# Design review: a minibinder against an Escherichia coli LexA family transcriptional regulator

Target, a LexA family transcriptional regulator: MTTLTQCQQQVLDMLISYQKERGFPPTNQEVATMLGYRSVNAAVEHLRALEKKGVITIKRGVARGITLHTAVPDDDRDGAGLTRSLM

Starting binder: SLSLEDYVLEIAWRNHQRAMRLVRRRNAGKSERVIRRKLNRVNDHFEDFMDGAGRALERFERADRNSARLRREALRRVRRFARKFRKRVRKIL

The predicted pose of the binder on its target:
């Protein structure tokens, strides 16, 4: 089980949302823009931290080279889990 | 558990997000060009903060990443950079 900081979870959620909406991952520059950072390097540091934790892979020299890795069970379309939310 | 890098990135993220929000709130009603100019100044100072924090992290990792004392010293230095950043932001608002 991988522990993400609050910031790291927010960045990951941003990547997931972008890919869900667009059908492909953001570029590093687009990540910087979404985070409000002017520097691509600052955004890359956040992405590298996520990569070190195994939730993404970043391919060098590839446009849109971010790959999201979620540990999804083989039956990922079944809803076997129970939710505690009643609202 | 969380690494020193994890804490440094969290500190950076929170300070940056707060600074961006404060500039926009303080300058509500001003043109987007004025707001954008102030945000650029915030980002200039944020780059200085990230450079300093990055060097503090690198020095800790080179010396002895298992030393609790060196970890605390590096984190104290990062927090000083964050205070300097916040002081500079206050002058921009």
């Amino acid at each position: 089980m991988t522990t993400l900081t609050q910031c790291q979870q927010q960045v990951l959620d941003m990547l997931i949302s972008y890919q869900k909406e667009r059908g492909f991952p953001p570029t590093n520059q687009e990540v910087a823009t979404m985070l409000g950072y002017r520097s691509v390097n600052a955004a890359v540091e956040h992405l590298r931290a996520l990569e070190k934790k195994g939730v993404i892979t970043i391919k060098r020299g590839v446009a849109r080279g971010i790959t999201l890795h979620t540990a999804v069970p083989d039956d990922d379309r079944d809803g076997a889990g129970l939710t505690r939310s009643l609202m | 558990s969380l690494s020193l890098e994890d804490y440094v990135l969290e500190i950076a993220w929170r300070n940056h997000q707060r600074a961006m929000r404060l500039v926009r709130r303080r300058n509500a009603g001003k043109s987007e060009r004025v707001i954008r100019r102030k945000l650029n100044r915030v980002n200039d100072h944020f780059e200085d903060f990230m450079d300093g924090a990055g060097r503090a992290l690198e020095r800790f990792e080179r010396a002895d990443r298992n030393s609790a004392r060196l970890r605390r010293e590096a984190l104290r230095r990062v927090r000083r950079f964050a205070r300097k950043f916040r002081k500079r932001v206050r002058k921009i608002l």

All structures and binding effects described here come from computation, not from measurement.

## 1. Binder position 11

Were the binder to take on I to A at position 11, the predicted result would be essentially no change in binding. This helix 1 position makes no lasting target contact with either side chain, which probably explains its tolerance. The starting binder remains the parent sequence.

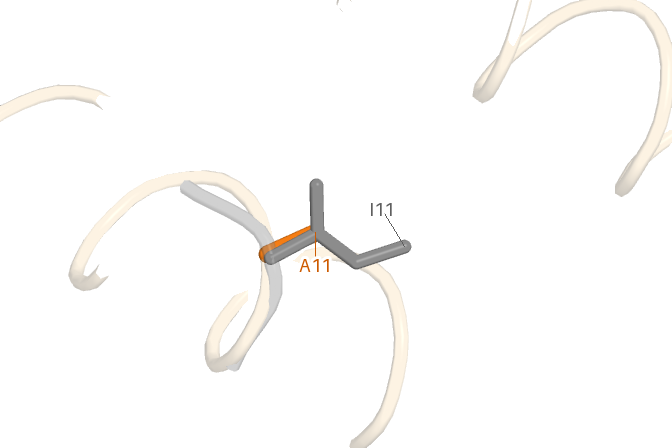
I to A at position 11, with the old side chain in gray and the new in orange; target residues, otherwise blue, are too distant to appear. Each close-up shows one of several predicted models, with close polar atoms joined by dashes; only those that persist from model to model count as bonds in the text.

## 2. Binder positions 40 and 63

The computed outcome for N to D at position 40 with A to G at position 63, against the parent sequence, is a wash. Both lie in helix 2. Position 40 hydrogen-bonds to target R38 through its backbone, which aspartate also manages, while position 63 stays out of the interface. Neither mutation is kept.

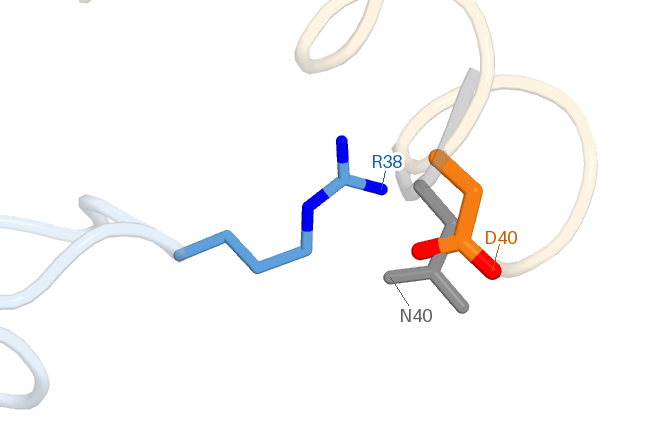
N to D at position 40, with target R38.

## 3. Binder position 50

Taken alone, M to L at position 50 is expected to bind about as tightly as the parent sequence. Methionine rests against target A42 from helix 2, whereas the shorter leucine only grazes it, apparently at little cost. Methionine stays.

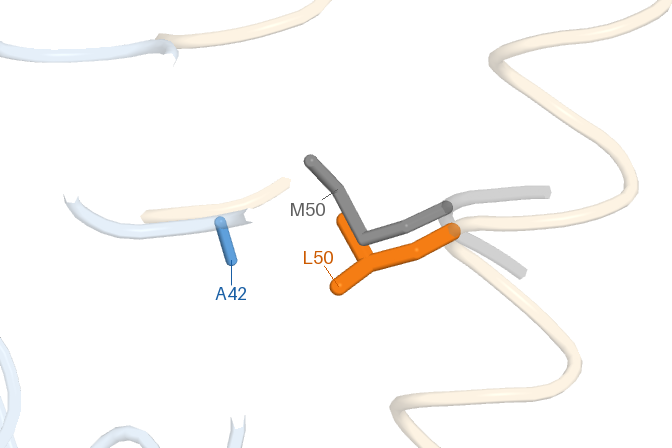
M to L at position 50, with target A42.

## 4. Binder position 40

After N to M at position 40, predicted affinity is lower. The binder's backbone hydrogen bond to target R38 disappears, and methionine finds no stable contact in its place. A hydrophobic side chain may suit this polar spot poorly. The parent sequence keeps N40.

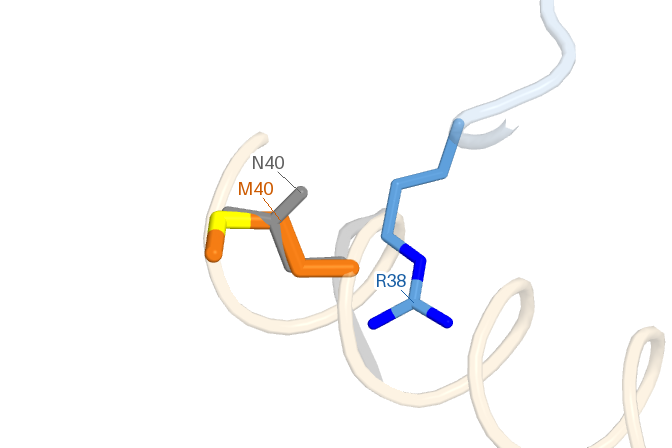
N to M at position 40, with target R38.

## 5. Binder positions 40 and 50

Once N to R at position 40 and M to F at position 50 are in the sequence, modelled affinity is about unchanged. Binder R40 loses the backbone bond to target R38, while the phenylalanine ring covers target A42 and extends to E45. Binder H16, N43 and E47 also gain hydrogen bonds to the target backbone. Gains and losses may cancel, and the pair is not adopted.

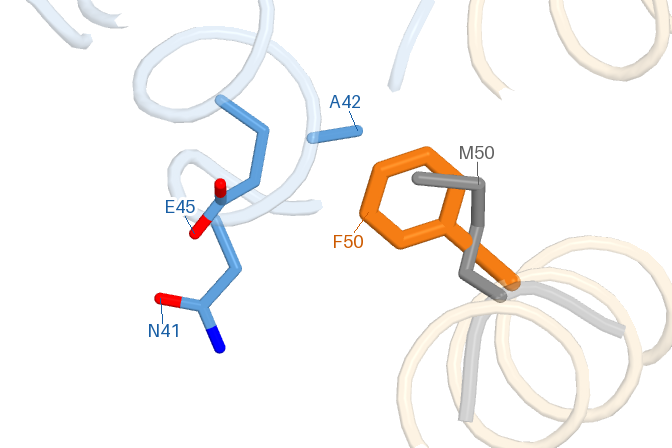
M to F at position 50, with target N41, A42 and E45.

## 6. Binder positions 43 and 50

With N to F at position 43 and M to Y at position 50 in place, predicted binding falls. Binder F43, in helix 2, lies against target R38 as asparagine does, and binder Y50 reaches target E45 as well as A42. These contacts do not explain the loss. Both mutations are dropped.

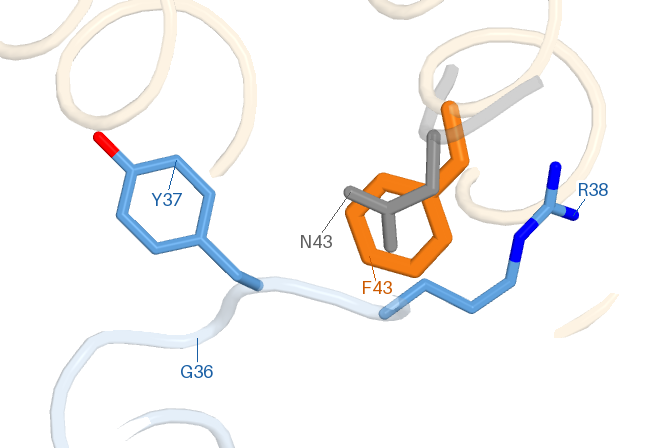
N to F at position 43, with target G36, Y37 and R38.

## 7. Binder positions 5 and 20

Were the binder to take on E to D at position 5 and M to Q at position 20, the expected result would be a large loss of binding. In helix 1, binder D5 keeps the salt bridge to target K52 and no longer sits near the like charge of target E45. Binder Q20 brushes target L35 and G36, where methionine brushes only G36. Nothing here accounts for so large a loss, and the parent sequence stands.

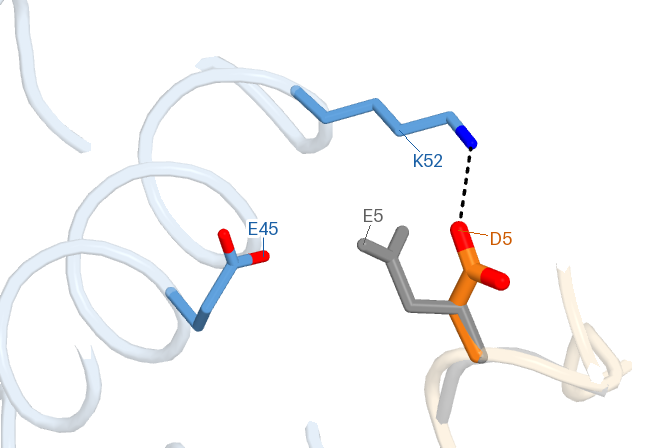
E to D at position 5, with target E45 and K52.

## 8. Binder positions 40 and 50

Against the parent sequence, the predicted outcome for N to K at position 40 with M to Q at position 50 is a heavy loss. Lysine gives up the backbone bond and brings a positive charge close to target R38. Glutamine replaces methionine's packing with faint contact to target A42 and E45. Repulsion and poorer packing may both contribute, and neither mutation is kept.

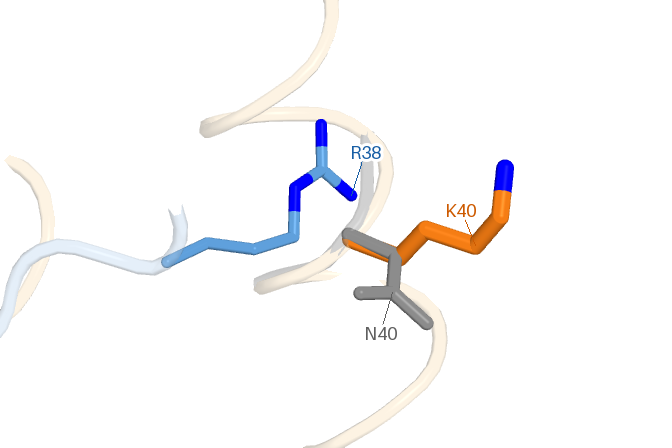
N to K at position 40, with target R38 and the old binder overlaid on the new pose.

## 9. Binder position 16

Taken alone, H to T at position 16 is predicted to bind far less tightly than the parent sequence. Histidine lies against target G36 and Y37 from helix 1, whereas the mutant cannot be placed reliably on the target. The short, branched threonine probably cannot replace a flat ring against this loop. Histidine stays.

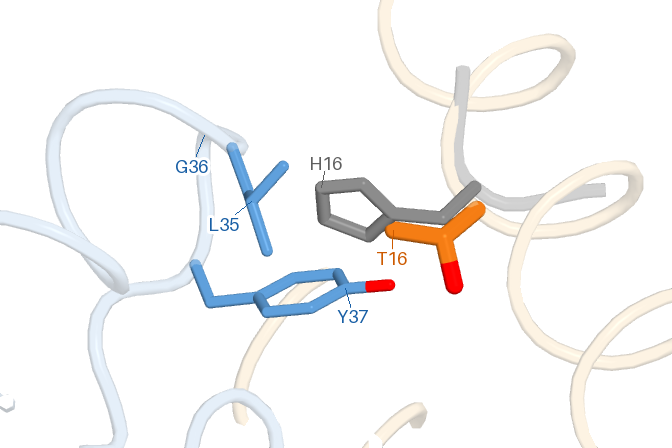
H to T at position 16, with target L35, G36 and Y37.

## 10. Binder positions 10 and 46

After E to Y at position 10 and F to L at position 46, computed affinity is much lower. In the parent sequence, E10 in helix 1 hydrogen-bonds to the backbone of target C7, and F46 in helix 2 presses against target Y37. The mutant has no dependable bound structure, so damage to either contact is only a possible cause. The pair is discarded.

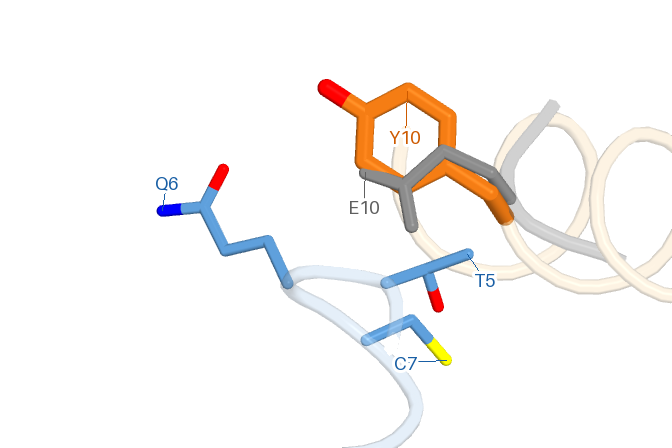
E to Y at position 10, overlaid on the parent sequence's pose, with target T5, Q6 and C7.

## 11. Binder positions 9 and 16

Once L to R at position 9 and H to Y at position 16 are in the sequence, predicted affinity is far lower. Binder L9 normally nestles against target E45 and H46 from helix 1, and binder H16 against target G36 and Y37. The larger replacements may not fit, but no trustworthy pose emerges to show this. Neither is carried forward.

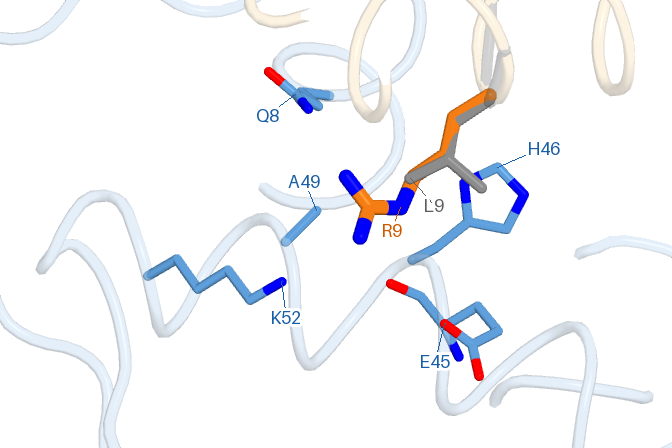
L to R at position 9, overlaid on the parent sequence's pose, with target Q8, E45, H46, A49 and K52.

## 12. Binder position 10

With E to I at position 10 in place, modelled binding falls sharply, and the binder's placement becomes uncertain. Isoleucine's side chain cannot hydrogen-bond to the backbone of target C7 as glutamate's does. Since this is the only mutation, that bond looks like an important anchor. The parent sequence keeps E10.

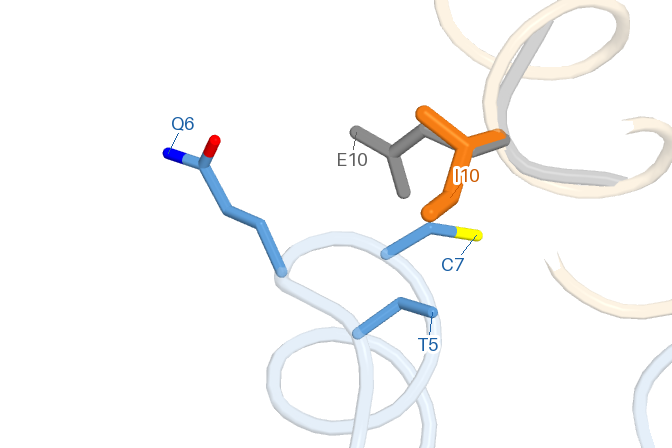
E to I at position 10, overlaid on the parent sequence's pose, with target T5, Q6 and C7.

## 13. Binder position 47

Were the binder to take on E to D at position 47, the predicted result would be an improvement in binding. The shorter acid in helix 2 keeps the salt bridge to target R38 but stops packing against target S39. Elsewhere, binder W13 gains contact with target Q6, and binder E10 bonds to target T5, although that bond also appears in neutral and poorer mutants. The shorter side chain may let the interface settle more comfortably. This mutant becomes the parent sequence.

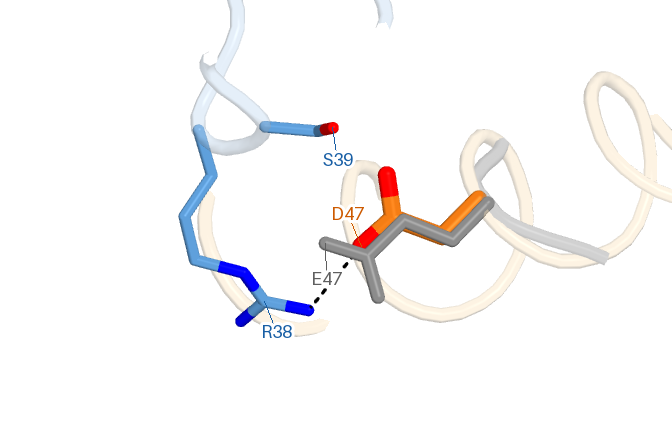
E to D at position 47, with target R38 and S39.

## 14. Binder positions 9 and 46

The computed outcome for L to Y at position 9 with F to V at position 46, against the new parent sequence, is a large loss. No reliable complex is obtained. Tyrosine may crowd target E45 and H46 where leucine fits, and valine may fall short of target Y37, but the effects cannot be separated. Both mutations are dropped.

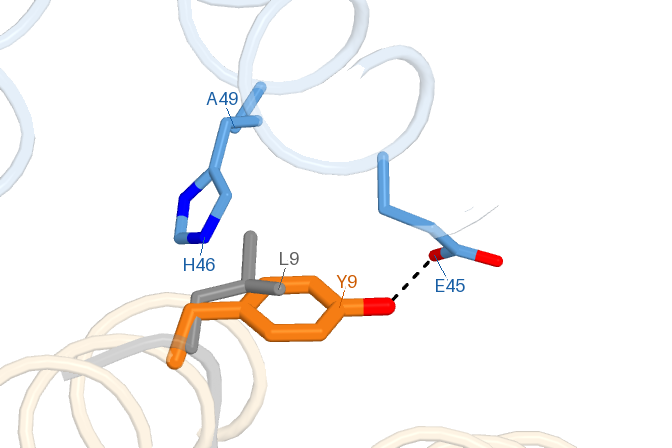
L to Y at position 9, with target E45, H46 and A49.

## 15. Binder positions 50 and 54

Taken as a pair, M to F at position 50 and G to M at position 54 are expected to give tighter binding than the parent sequence. Binder F50 holds target A42 and adds E45. One turn along helix 2, M54 also meets target E45, where glycine makes no lasting contact. Together they plausibly form a broader nonpolar surface against the target helix, though neither is tested alone. The parent sequence now carries D47, F50 and M54.

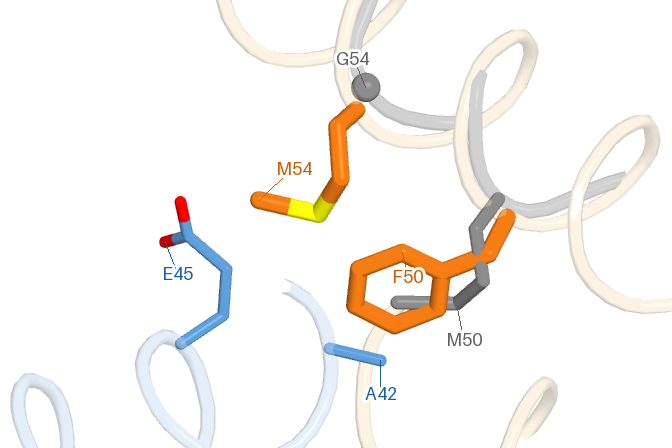
M to F at position 50 and G to M at position 54, with target A42 and E45.

## 16. Binder positions 13 and 40

After W to Y at position 13 and N to R at position 40, predicted affinity is about the same. Tryptophan, in helix 1, lies across target Q6, C7 and Q10. Tyrosine loses target Q6 but keeps C7, reaches H46 and hydrogen-bonds to Q10, suggesting that another aromatic ring can serve. Binder R40 here retains the backbone bond to target R38 and also leans against it. Neither mutation is adopted.

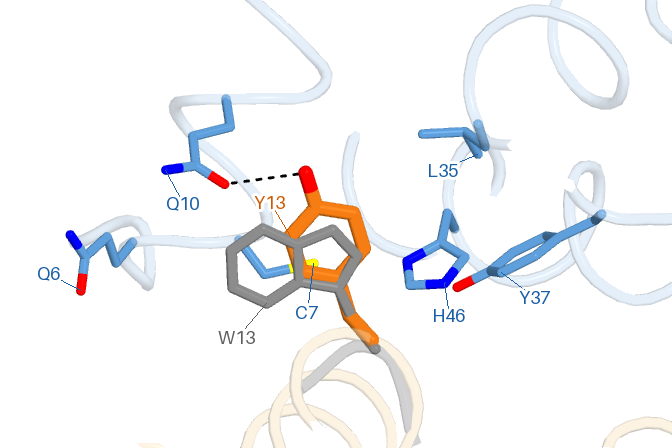
W to Y at position 13, with target Q6, C7, Q10, L35, Y37 and H46.

## 17. Binder positions 13 and 46

Once W to N at position 13 and F to L at position 46 are in the sequence, expected affinity is much lower. Binder N13 loses target Q6 but touches C7 and bonds to Q10, and binder L46 still meets target Y37. Binder E10 and F50 even gain packing, so the contacts alone explain little. Replacing two aromatic side chains with smaller ones may bury less surface. The parent sequence stands.

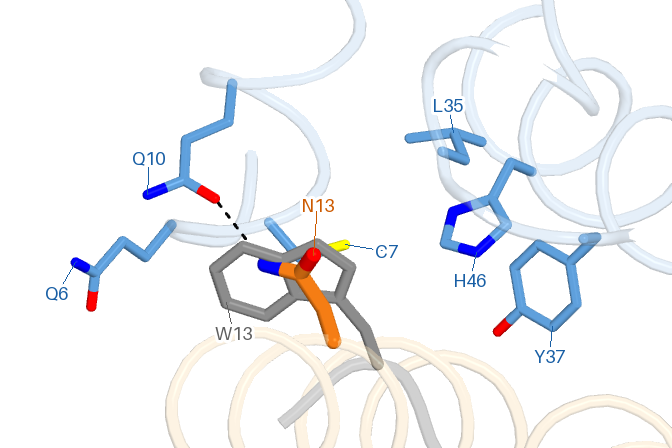
W to N at position 13, with target Q6, C7, Q10, L35, Y37 and H46.

## 18. Binder positions 13 and 54

With W to T at position 13 and M to N at position 54 in place, predicted binding falls steeply, and the bound arrangement is unresolved. These small polar residues probably cannot reproduce tryptophan's coverage of target Q6, C7 and Q10, or methionine's of target E45. Either could be responsible, and neither is kept.

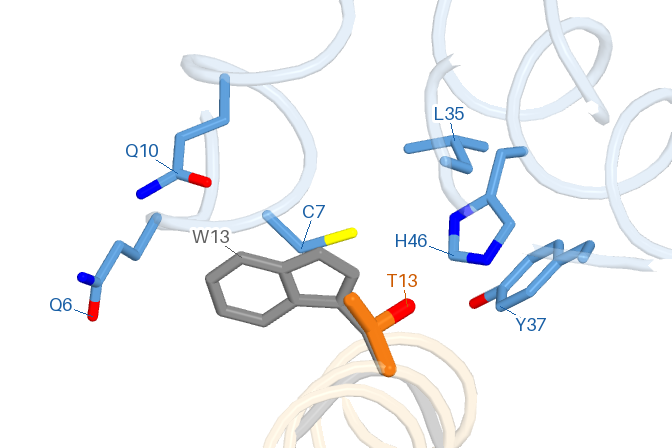
W to T at position 13, overlaid on the parent sequence's pose, with target residues including Q6, C7 and Q10.

## 19. Binder positions 2 and 47

Were the binder to take on L to W at position 2 and D to L at position 47, the computed result would be no real change in binding. Position 2, in a loop, rests on target T5 with either side chain. In the current parent sequence, D47 only skims target R38 and S39, as does leucine, so there appears to be no salt bridge left to lose. The mutations are not adopted.

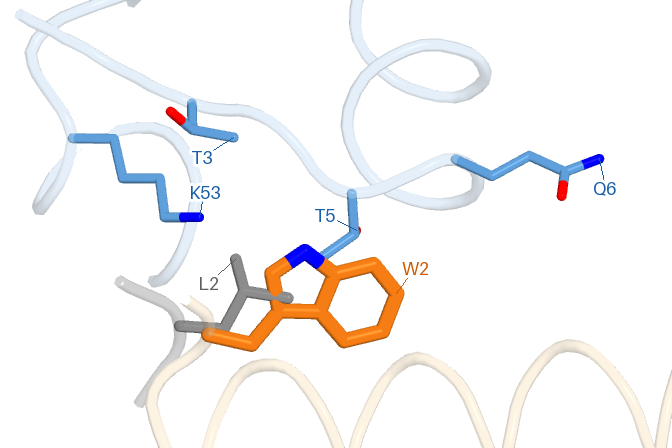
L to W at position 2, with target T3, T5, Q6 and K53.

## The resulting design

The best design overall is mutant 15, which carries E to D at position 47, M to F at position 50 and G to M at position 54. It is predicted to bind far better than the starting binder, and its interface is modelled with confidence.

Final binder: SLSLEDYVLEIAWRNHQRAMRLVRRRNAGKSERVIRRKLNRVNDHFDDFFDGAMRALERFERADRNSARLRREALRRVRRFARKFRKRVRKIL

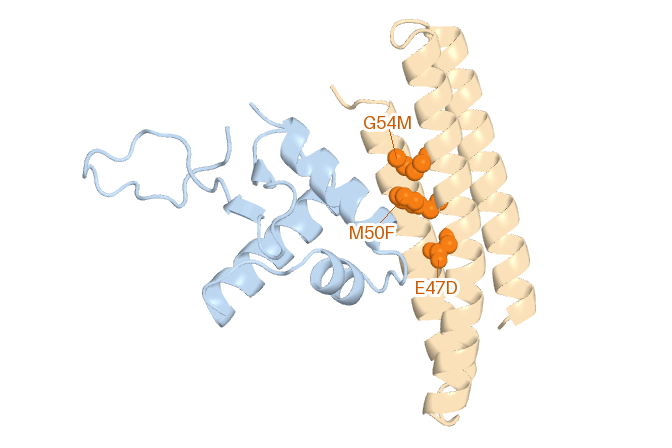
The final complex, with the target in pale blue, the binder in pale orange and side chains that differ from the start as orange spheres.

## What this target wants from a binder

On binder helix 1, the predictions favor glutamate at position 10 to hydrogen-bond with the backbone of target C7, and histidine at position 16 against target G36 and Y37. Single mutations to isoleucine and threonine, respectively, bring large predicted losses. Paired mutations point less directly to leucine at position 9 against target E45 and H46, and to a large aromatic residue at position 13 over target C7 and Q10.

On helix 2, they favor phenylalanine at position 46 against target Y37, and phenylalanine at 50 together with methionine at 54 over target A42 and E45, again on paired evidence. Aspartate improves on glutamate at position 47, although its charge seems dispensable once binder F50 and M54 are present. Binder E5, D6 and D44 form salt bridges with target K52, K53 and R38, respectively; the last two are untested by mutation.

The predictions argue against shrinking the ring-bearing residues at binder positions 13, 16 and 46, enlarging position 9, or removing the acid at position 10. Methionine at position 40 is also disfavored. Lysine at 40, aspartate at 5 and glutamine or tyrosine at 50 deserve caution, though each appears only alongside a second mutation.